The target is a Nudix hydrolase domain-containing protein from Betaproteobacteria.

Target sequence: MAKERLSSAPPPGAWAVIHCTKTDTYLLGKRSRAVNNAGAWNLFGGRIDRGEAPARALMRELAEETGLRIKPKALRRISTVRHRDAADRELHYFLLEVERELSPRLNREHSRYGWFKRRELPSRLNLPTDVAIKNGLLKKGLS

Starting nanobody, numbered sequentially along its chain: QVQLQESGGGLVQPGGSLRLSCAASGTIDSLYFMGWYRQAPGKERELVASIFGDDDTSYAESVEGRFTISRDNVKNTLYLQMNSLKPEDTAMYYCRDFFSGSWGQGTQVTVSS

Folding the sequences together gives this model.
């Protein structure tokens, strides 16, 4: 029986694909020097705490990192990816659609934010964002 | 600049009850999204319960049905009612305000026969 995979994996994470429907842009944050892989752009999100459901973790991470008050029903689960190149870490992705480009209040983990069209994303992306793109979670304007 | 102080911990026998309080002070805009964590010696800290807004609550599986999170917005106080306590509930309990990221200093709960 395959029972050892969870013990070797990093803690799971949850990330928000935040899409502005009017501009067809996606919100990303540039990681600050306070965290690893500084300078890489990423979706907002982070580690799921022990005892925490993925959607609740994402609500908490969005509160911490962006100051956004996101009700649970505003988050739509769109994918869960177990990524072998990240030691089989579970990556949970949720869609949050907004009608205008918001101005998040960043905490110390991000130095900047930007709204980008899918075809104009920054070249240096953190792993969870790269995985989201490779799994088609950021659409190229056909929605 | 939210300051959080837990109280209400103590020693209790299995099956007993305790009510934890977390008083918030300082520069408070809103205690809209808060939670209780616990950490036993040698274990990872875990989220036990959270409350978003007035009554949107969530619980860890290990405590669901036994613990109740609530908030008094007039007193700026978060509560955790803990019933049917078990030895595995023994831990230091912390409250947290998610928007500010602030933590309390903790209150010890010990469940022992």
């Amino acid at each position: 029986m395959a029972k050892e995979r969870l013990s070797s994996a990093p803690p799971p994470g949850a990330w928000a694909v935040i899409h502005c429907t009017k501009t067809d842009t996606y919100l990303l944050g540039k990681r600050s020097r306070a965290v690893n892989n500084a300078g890489a752009w990423n979706l907002f999100g982070g580690r799921i705490d022990r005892g925490e459901a993925p959607a609740r973790a994402l609500m908490r991470e969005l509160a911490e990192e962006t100051g956004l008050r996101i009700k649970p029903k505003a988050l739509r689960r769109i994918s869960t990816v177990r990524h072998r190149d990240a030691a089989d870490r579970e990556l949970h992705y949720f869609l949050l659609e907004v009608e205008r480009e918001l101005s998040p209040r960043l905490n110390r983990e991000h130095s900047r934010y930007g709204w980008f069209k899918r075809r104009e994303l920054p070249s240096r992306l953190n792993l969870p964002t790269d995985v989201a793109i490779k799994n088609g979670l950021l659409k190229k304007g056909l929605s | 600049q939210v300051q959080l102080q837990e109280s209400g911990g103590g020693l209790v026998q299995p099956g007993g009850s305790l009510r934890l309080s977390c008083a918030a002070s300082g520069t408070i805009d809103s205690l809209y999204f808060m939670g209780w964590y616990r950490q036993a010696p040698g274990k990872e800290r875990e989220l036990v319960a959270s409350i978003f807004g007035d009554d949107d609550t969530s619980y860890a599986e290990s405590v669901e049905g036994r613990f109740t999170i609530s908030r008094d917005n007039v007193k700026n106080t978060l509560y955790l009612q803990m019933n049917s306590l078990k030895p595995e509930d023994t831990a230091m309990y912390y409250c947290r305000d998610f928007f500010s990221g602030s933590w309390g200093q903790g209150t010890q709960v010990t469940v022992s026969s």

Every structure here, and every gain or loss in binding, is a computed estimate rather than a measurement.

The first step combines S50Q in CDR2 with R96E in CDR3, and the variant is likely to bind far less avidly than the starting design, our initial running best. The binder's Ser50 originally hydrogen-bonds to target Arg56, while its Arg96 forms a salt bridge with target Glu64, close to target Arg60. No reliable complex emerges. Glutamate might repel Glu64, or glutamine might be too long; the pair cannot tell us which.

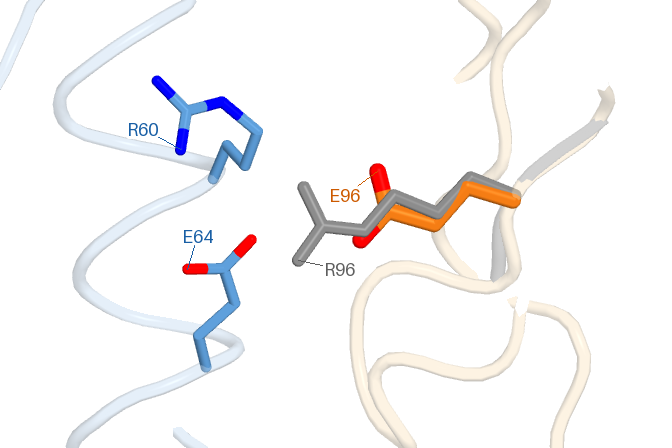
R96E laid onto the earlier pose near target Arg60 and Glu64, with the old side chain gray, the new one orange and target residues blue. Each close-up shows one of several predicted models, with close polar atoms joined by dashes; the description keeps to bonds found in a majority of the models.

With S58D in CDR2, the binder is predicted to grip the target much worse. Its Ser58 rests against target Arg56, so an aspartate might seem a natural partner, yet the variant finds no dependable binding position. The contacts do not explain why.

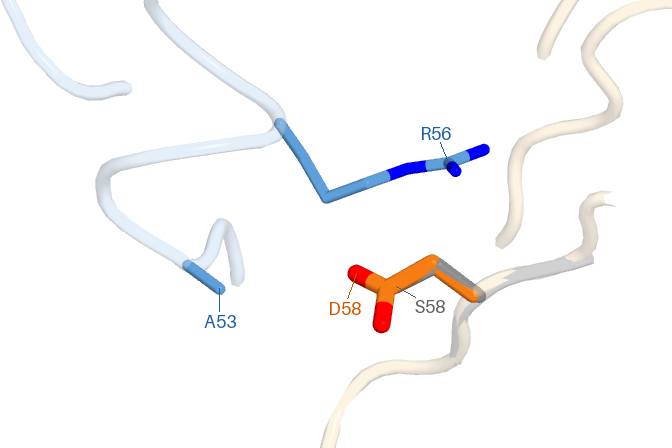
S58D laid onto the earlier pose, with target Ala53 and Arg56.

With F33Y in CDR1 and F98Y in CDR3, the binder plausibly binds far worse, on the computed evidence. Both phenylalanines lie against helical Arg60 of the target, and Phe33 also meets target Met59. Each ring gains a hydroxyl, which can be costly to bury, and the placement becomes uncertain. This step alone cannot apportion the loss.

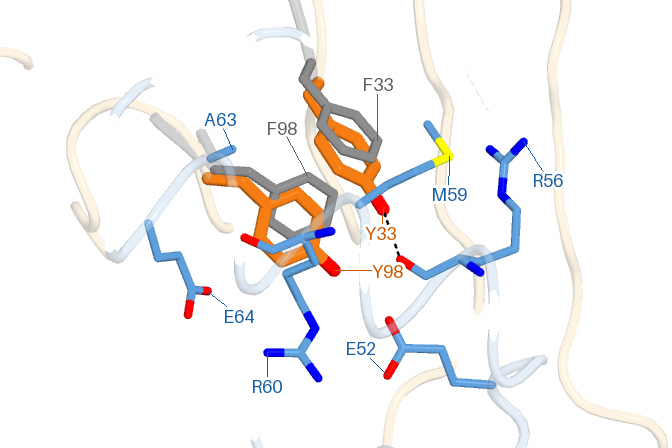
F33Y and F98Y, with target Glu52, Arg56, Met59, Arg60, Ala63 and Glu64.

If you make F99D in CDR3, predicted binding goes down sharply. The binder's Phe99 covers target Ala63, Gly67, Leu68 and Arg69, where a helix gives way to a loop. The variant has no trustworthy pose, probably because a small, charged side chain cannot supply the ring's broad nonpolar surface, even with an arginine nearby.

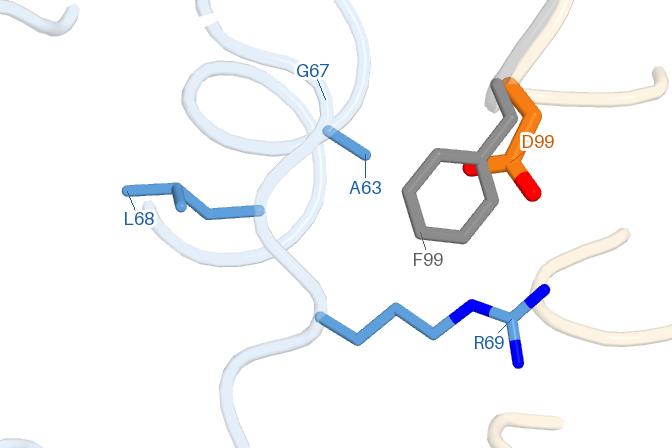
F99D laid onto the earlier pose, with target Ala63, Gly67, Leu68 and Arg69.

The F33Y variant, with no other change, is one to drop: it is expected to bind far worse. The binder's Phe33 sits against target Met59 and Arg60, and an added hydroxyl is enough to leave the complex unresolved. The site may have neither room nor a partner for that polar tip.

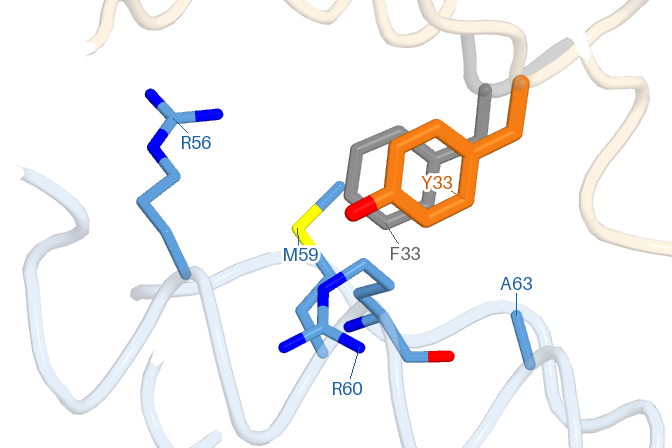
F33Y, with target Arg56, Met59, Arg60 and Ala63.

The F52Y variant, changed in CDR2, is likely to bind more avidly than the running best. The binder's Phe52 contacts target Met59, Ile70, Lys71 and Pro72. Tyrosine gives up Pro72 in this model, keeps the others, and hydrogen-bonds to the backbone of Ile70. Here the added hydroxyl has a partner, which probably explains the gain. F52Y is carried forward.

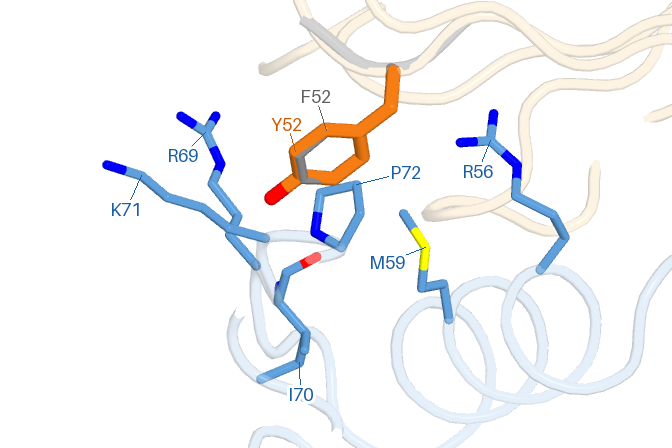
F52Y, with target Arg56, Met59, Arg69, Ile70, Lys71 and Pro72.

With F33V and S50D, the binder is modelled to grip much worse. Its Asp50 trades serine's hydrogen bond for a salt bridge with target Arg56, and its Tyr52 gains a hydrogen bond to the target's Arg69 backbone. However, the smaller Val33 keeps target Met59 but loses Arg60, while the binder's Ala60 and Phe99 lose target Gly51 and Leu68, respectively. Lost packing may outweigh the new polar contacts, though neither replacement is isolated.

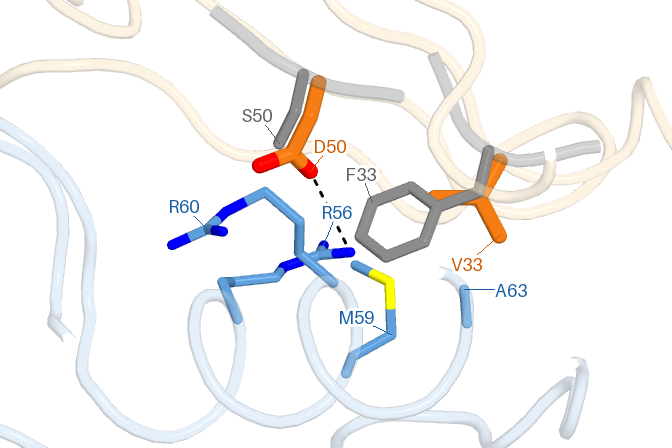
F33V and S50D, with target Arg56, Met59, Arg60 and Ala63.

With F33Y in place again, now alongside Tyr52, the computed verdict is that the binder plausibly binds far worse. The ring's contacts with target Met59 and Arg60 once more give way to an uncertain pose, so the change at binder position 52 does not make this hydroxyl acceptable.

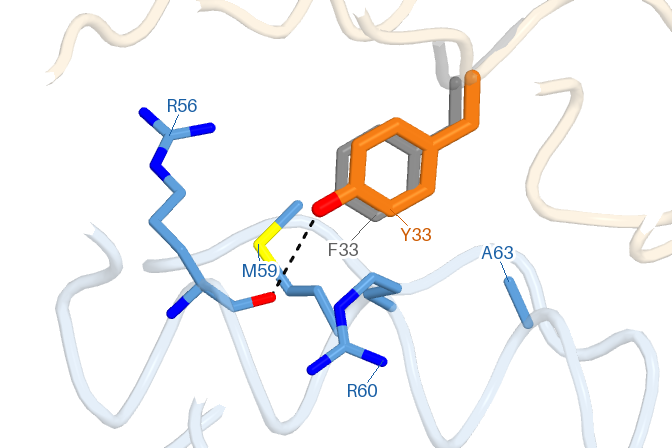
F33Y in the Tyr52 design, with target Arg56, Met59, Arg60 and Ala63.

If you make Y32W in CDR1 and F99Y in CDR3, predicted binding goes up. The binder's Tyr32 reaches only target Arg69, whereas the larger tryptophan also covers Ala63 and Leu68, previously the territory of binder Phe99. The new Tyr99 keeps target Gly67 and engages Arg105 through packing and a backbone hydrogen bond. Binder Ser50 also gains a backbone hydrogen bond with target Arg56. The rings seem to share out a wider surface, but neither earns sole credit. Both join the running best.

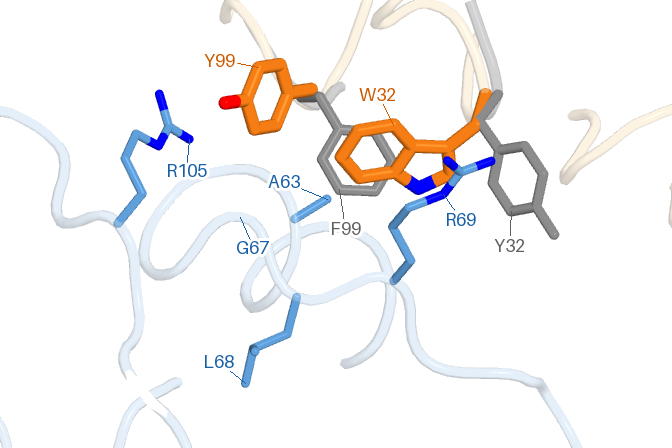
F99Y and Y32W, with target Ala63, Gly67, Leu68, Arg69 and Arg105.

The variant with W32H and Y99L is a drop, with far weaker binding expected. Histidine is smaller and more polar than the tryptophan over target Ala63, Leu68 and Arg69, and leucine lacks the flat ring that meets Gly67 and Arg105. No convincing complex forms, perhaps because this patch needs broad aromatic cover.

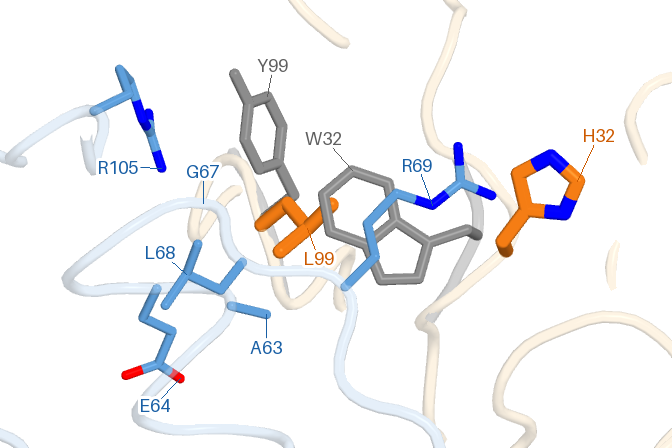
Y99L and W32H laid onto the earlier pose, with target Ala63, Glu64, Gly67, Leu68, Arg69 and Arg105.

The variant with W32Y and Y52I is likely to bind far less avidly than the running best. Its pose is unreliable, so new contacts cannot be read. Tyrosine served at binder position 32 earlier, which casts suspicion on Ile52: it has no ring for target Met59, Lys71 and Pro72, and no hydroxyl for the Ile70 backbone. Yet Tyr32 is untested alone beside Tyr99, so either could matter.

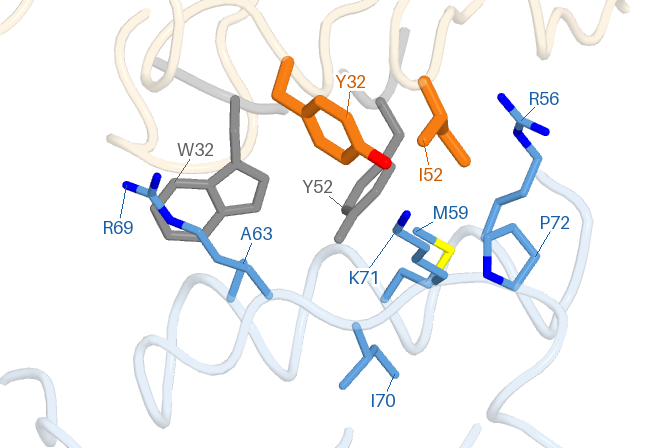
Y52I and W32Y, with target Arg56, Met59, Ala63, Arg69, Ile70, Lys71 and Pro72.

With I51T in CDR2 and R96K, the predicted grip is much worse. Binder residue 51 only grazes target Arg56, before and after. Lys96 keeps the salt bridge with target Glu64 and sheds the close approach to like-charged Arg60, but binder Tyr99 loses its backbone hydrogen bond with target Arg105. These modest changes do not readily explain so large a fall.

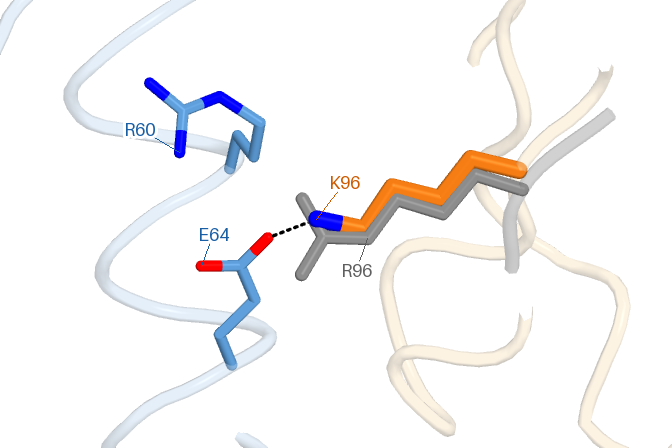
R96K, with target Arg60 and Glu64.

With F33L and S58Y in place, the models suggest a binder that binds far worse. Leucine removes the ring now lying across target Arg56, Met59 and Arg60, while tyrosine puts bulk where a small serine adjoins Arg56. The complex cannot be placed with confidence, and either lost coverage or crowding could be responsible.

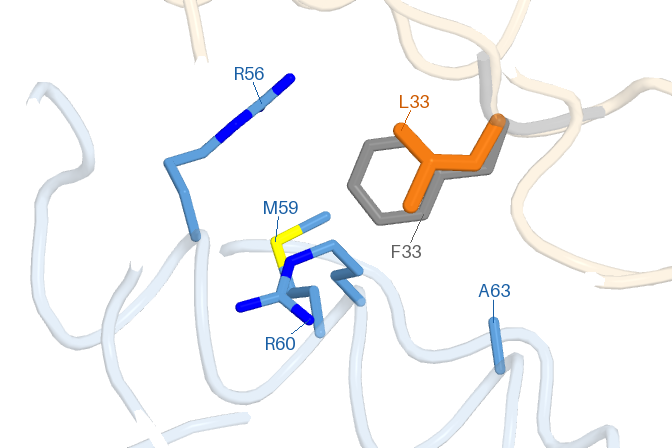
F33L laid onto the earlier pose, with target Arg56, Met59, Arg60 and Ala63.

If you make Y52F and F98V, computed binding falls steeply. The binder's Phe52 loses both the hydrogen bond and the packing with target Ile70, while its Val98 still touches target Arg60. Binder Tyr99 picks up target Ala63 and Arg69, but Trp32 loses Arg69, and framework Tyr37 parts from target Asp49. This fits the earlier benefit of the Tyr52 hydroxyl, although valine may contribute too.

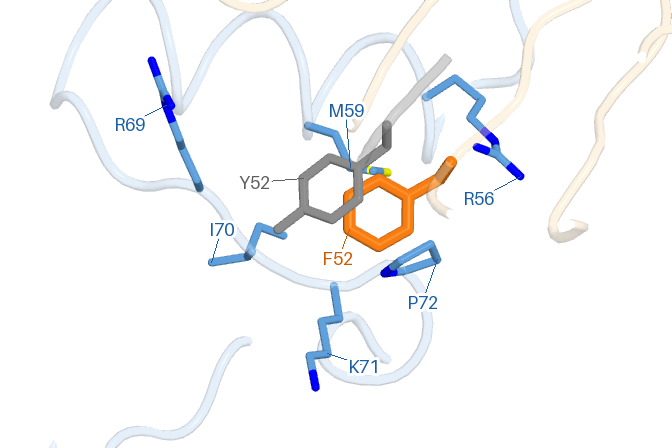
Y52F, with target Arg56, Met59, Arg69, Ile70, Lys71 and Pro72.

The variant with T57N in CDR2 and F98W is a drop, predicted to bind much worse. The binder's Thr57 only brushes target Arg56, whereas its Phe98 lies against target Arg60. With no dependable pose to inspect, a poor fit for the larger ring is only a guess, and asparagine cannot be cleared.

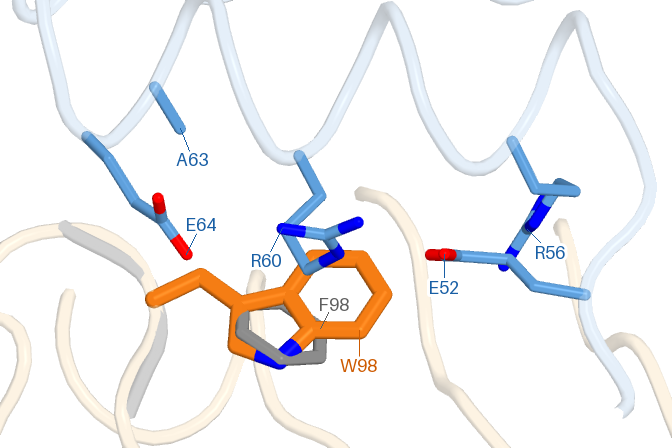
F98W laid onto the earlier pose, with target Glu52, Arg56, Arg60, Ala63 and Glu64.

The variant with D56L in CDR2 and F98N is likely to bind far less avidly than the running best. The binder's Asp56 holds target Arg56 through a salt bridge and a backbone hydrogen bond. Leucine cannot form that bridge, and asparagine removes the ring against target Arg60. Either loss might account for the uncertain placement.

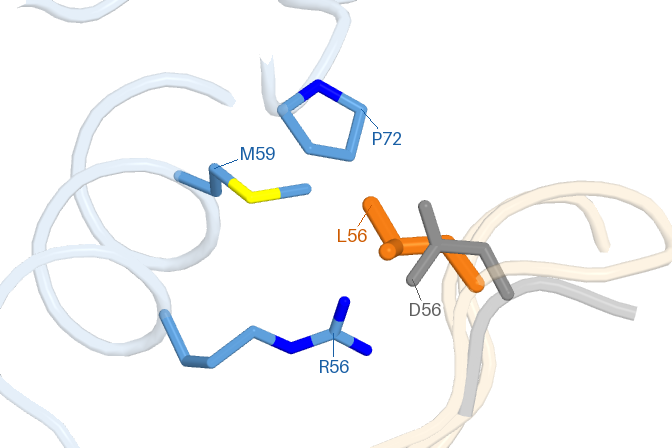
D56L laid onto the earlier pose, with target Arg56, Met59 and Pro72.

The best design overall carries Y32W, F52Y and F99Y. It is predicted to bind far better than the start, with a confidently modelled interface.

Final sequence: QVQLQESGGGLVQPGGSLRLSCAASGTIDSLWFMGWYRQAPGKERELVASIYGDDDTSYAESVEGRFTISRDNVKNTLYLQMNSLKPEDTAMYYCRDFYSGSWGQGTQVTVSS

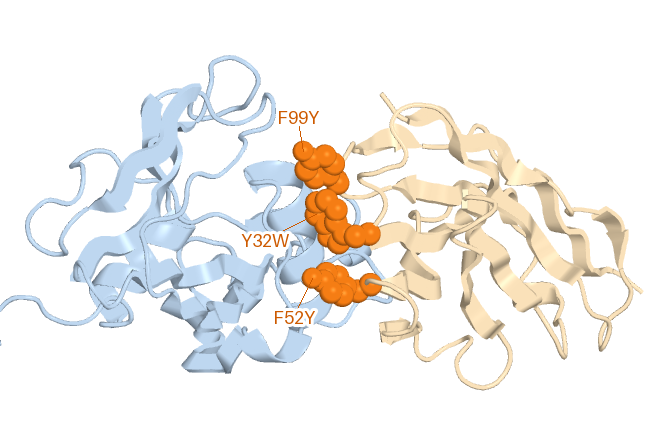
The final complex, with the target pale blue, the binder pale orange and side chains that differ from the start as orange spheres.

The predictions favor aromatic cover across the target's helix and neighboring loops. On the binder, that means Phe33 against target Arg56, Met59 and Arg60, Phe98 against Arg60, and Tyr52 offering its hydroxyl to the Ile70 backbone. Trp32 and Tyr99 are favored as a pair, spanning target Ala63, Gly67 to Arg69, and Arg105.

Around these rings, the favored design keeps small serines at binder positions 50 and 58 and an aspartate at 56, all facing target Arg56, with binder Arg96 bridging to target Glu64. Framework Tyr37, Glu44, Glu46, Leu47 and Ala60 meet the target's Arg47 and its Asp49 to Glu52 loop, though their side-chain preferences are untested.

The clearest things to avoid are tyrosine at binder position 33 and aspartate at 58 or 99, each predicted to be very costly alone. Shrinking the favored rings or altering Phe98 also fares poorly, though only in combinations. Despite the site's many arginines, the predictions favor well-fitted rings over added negative charge.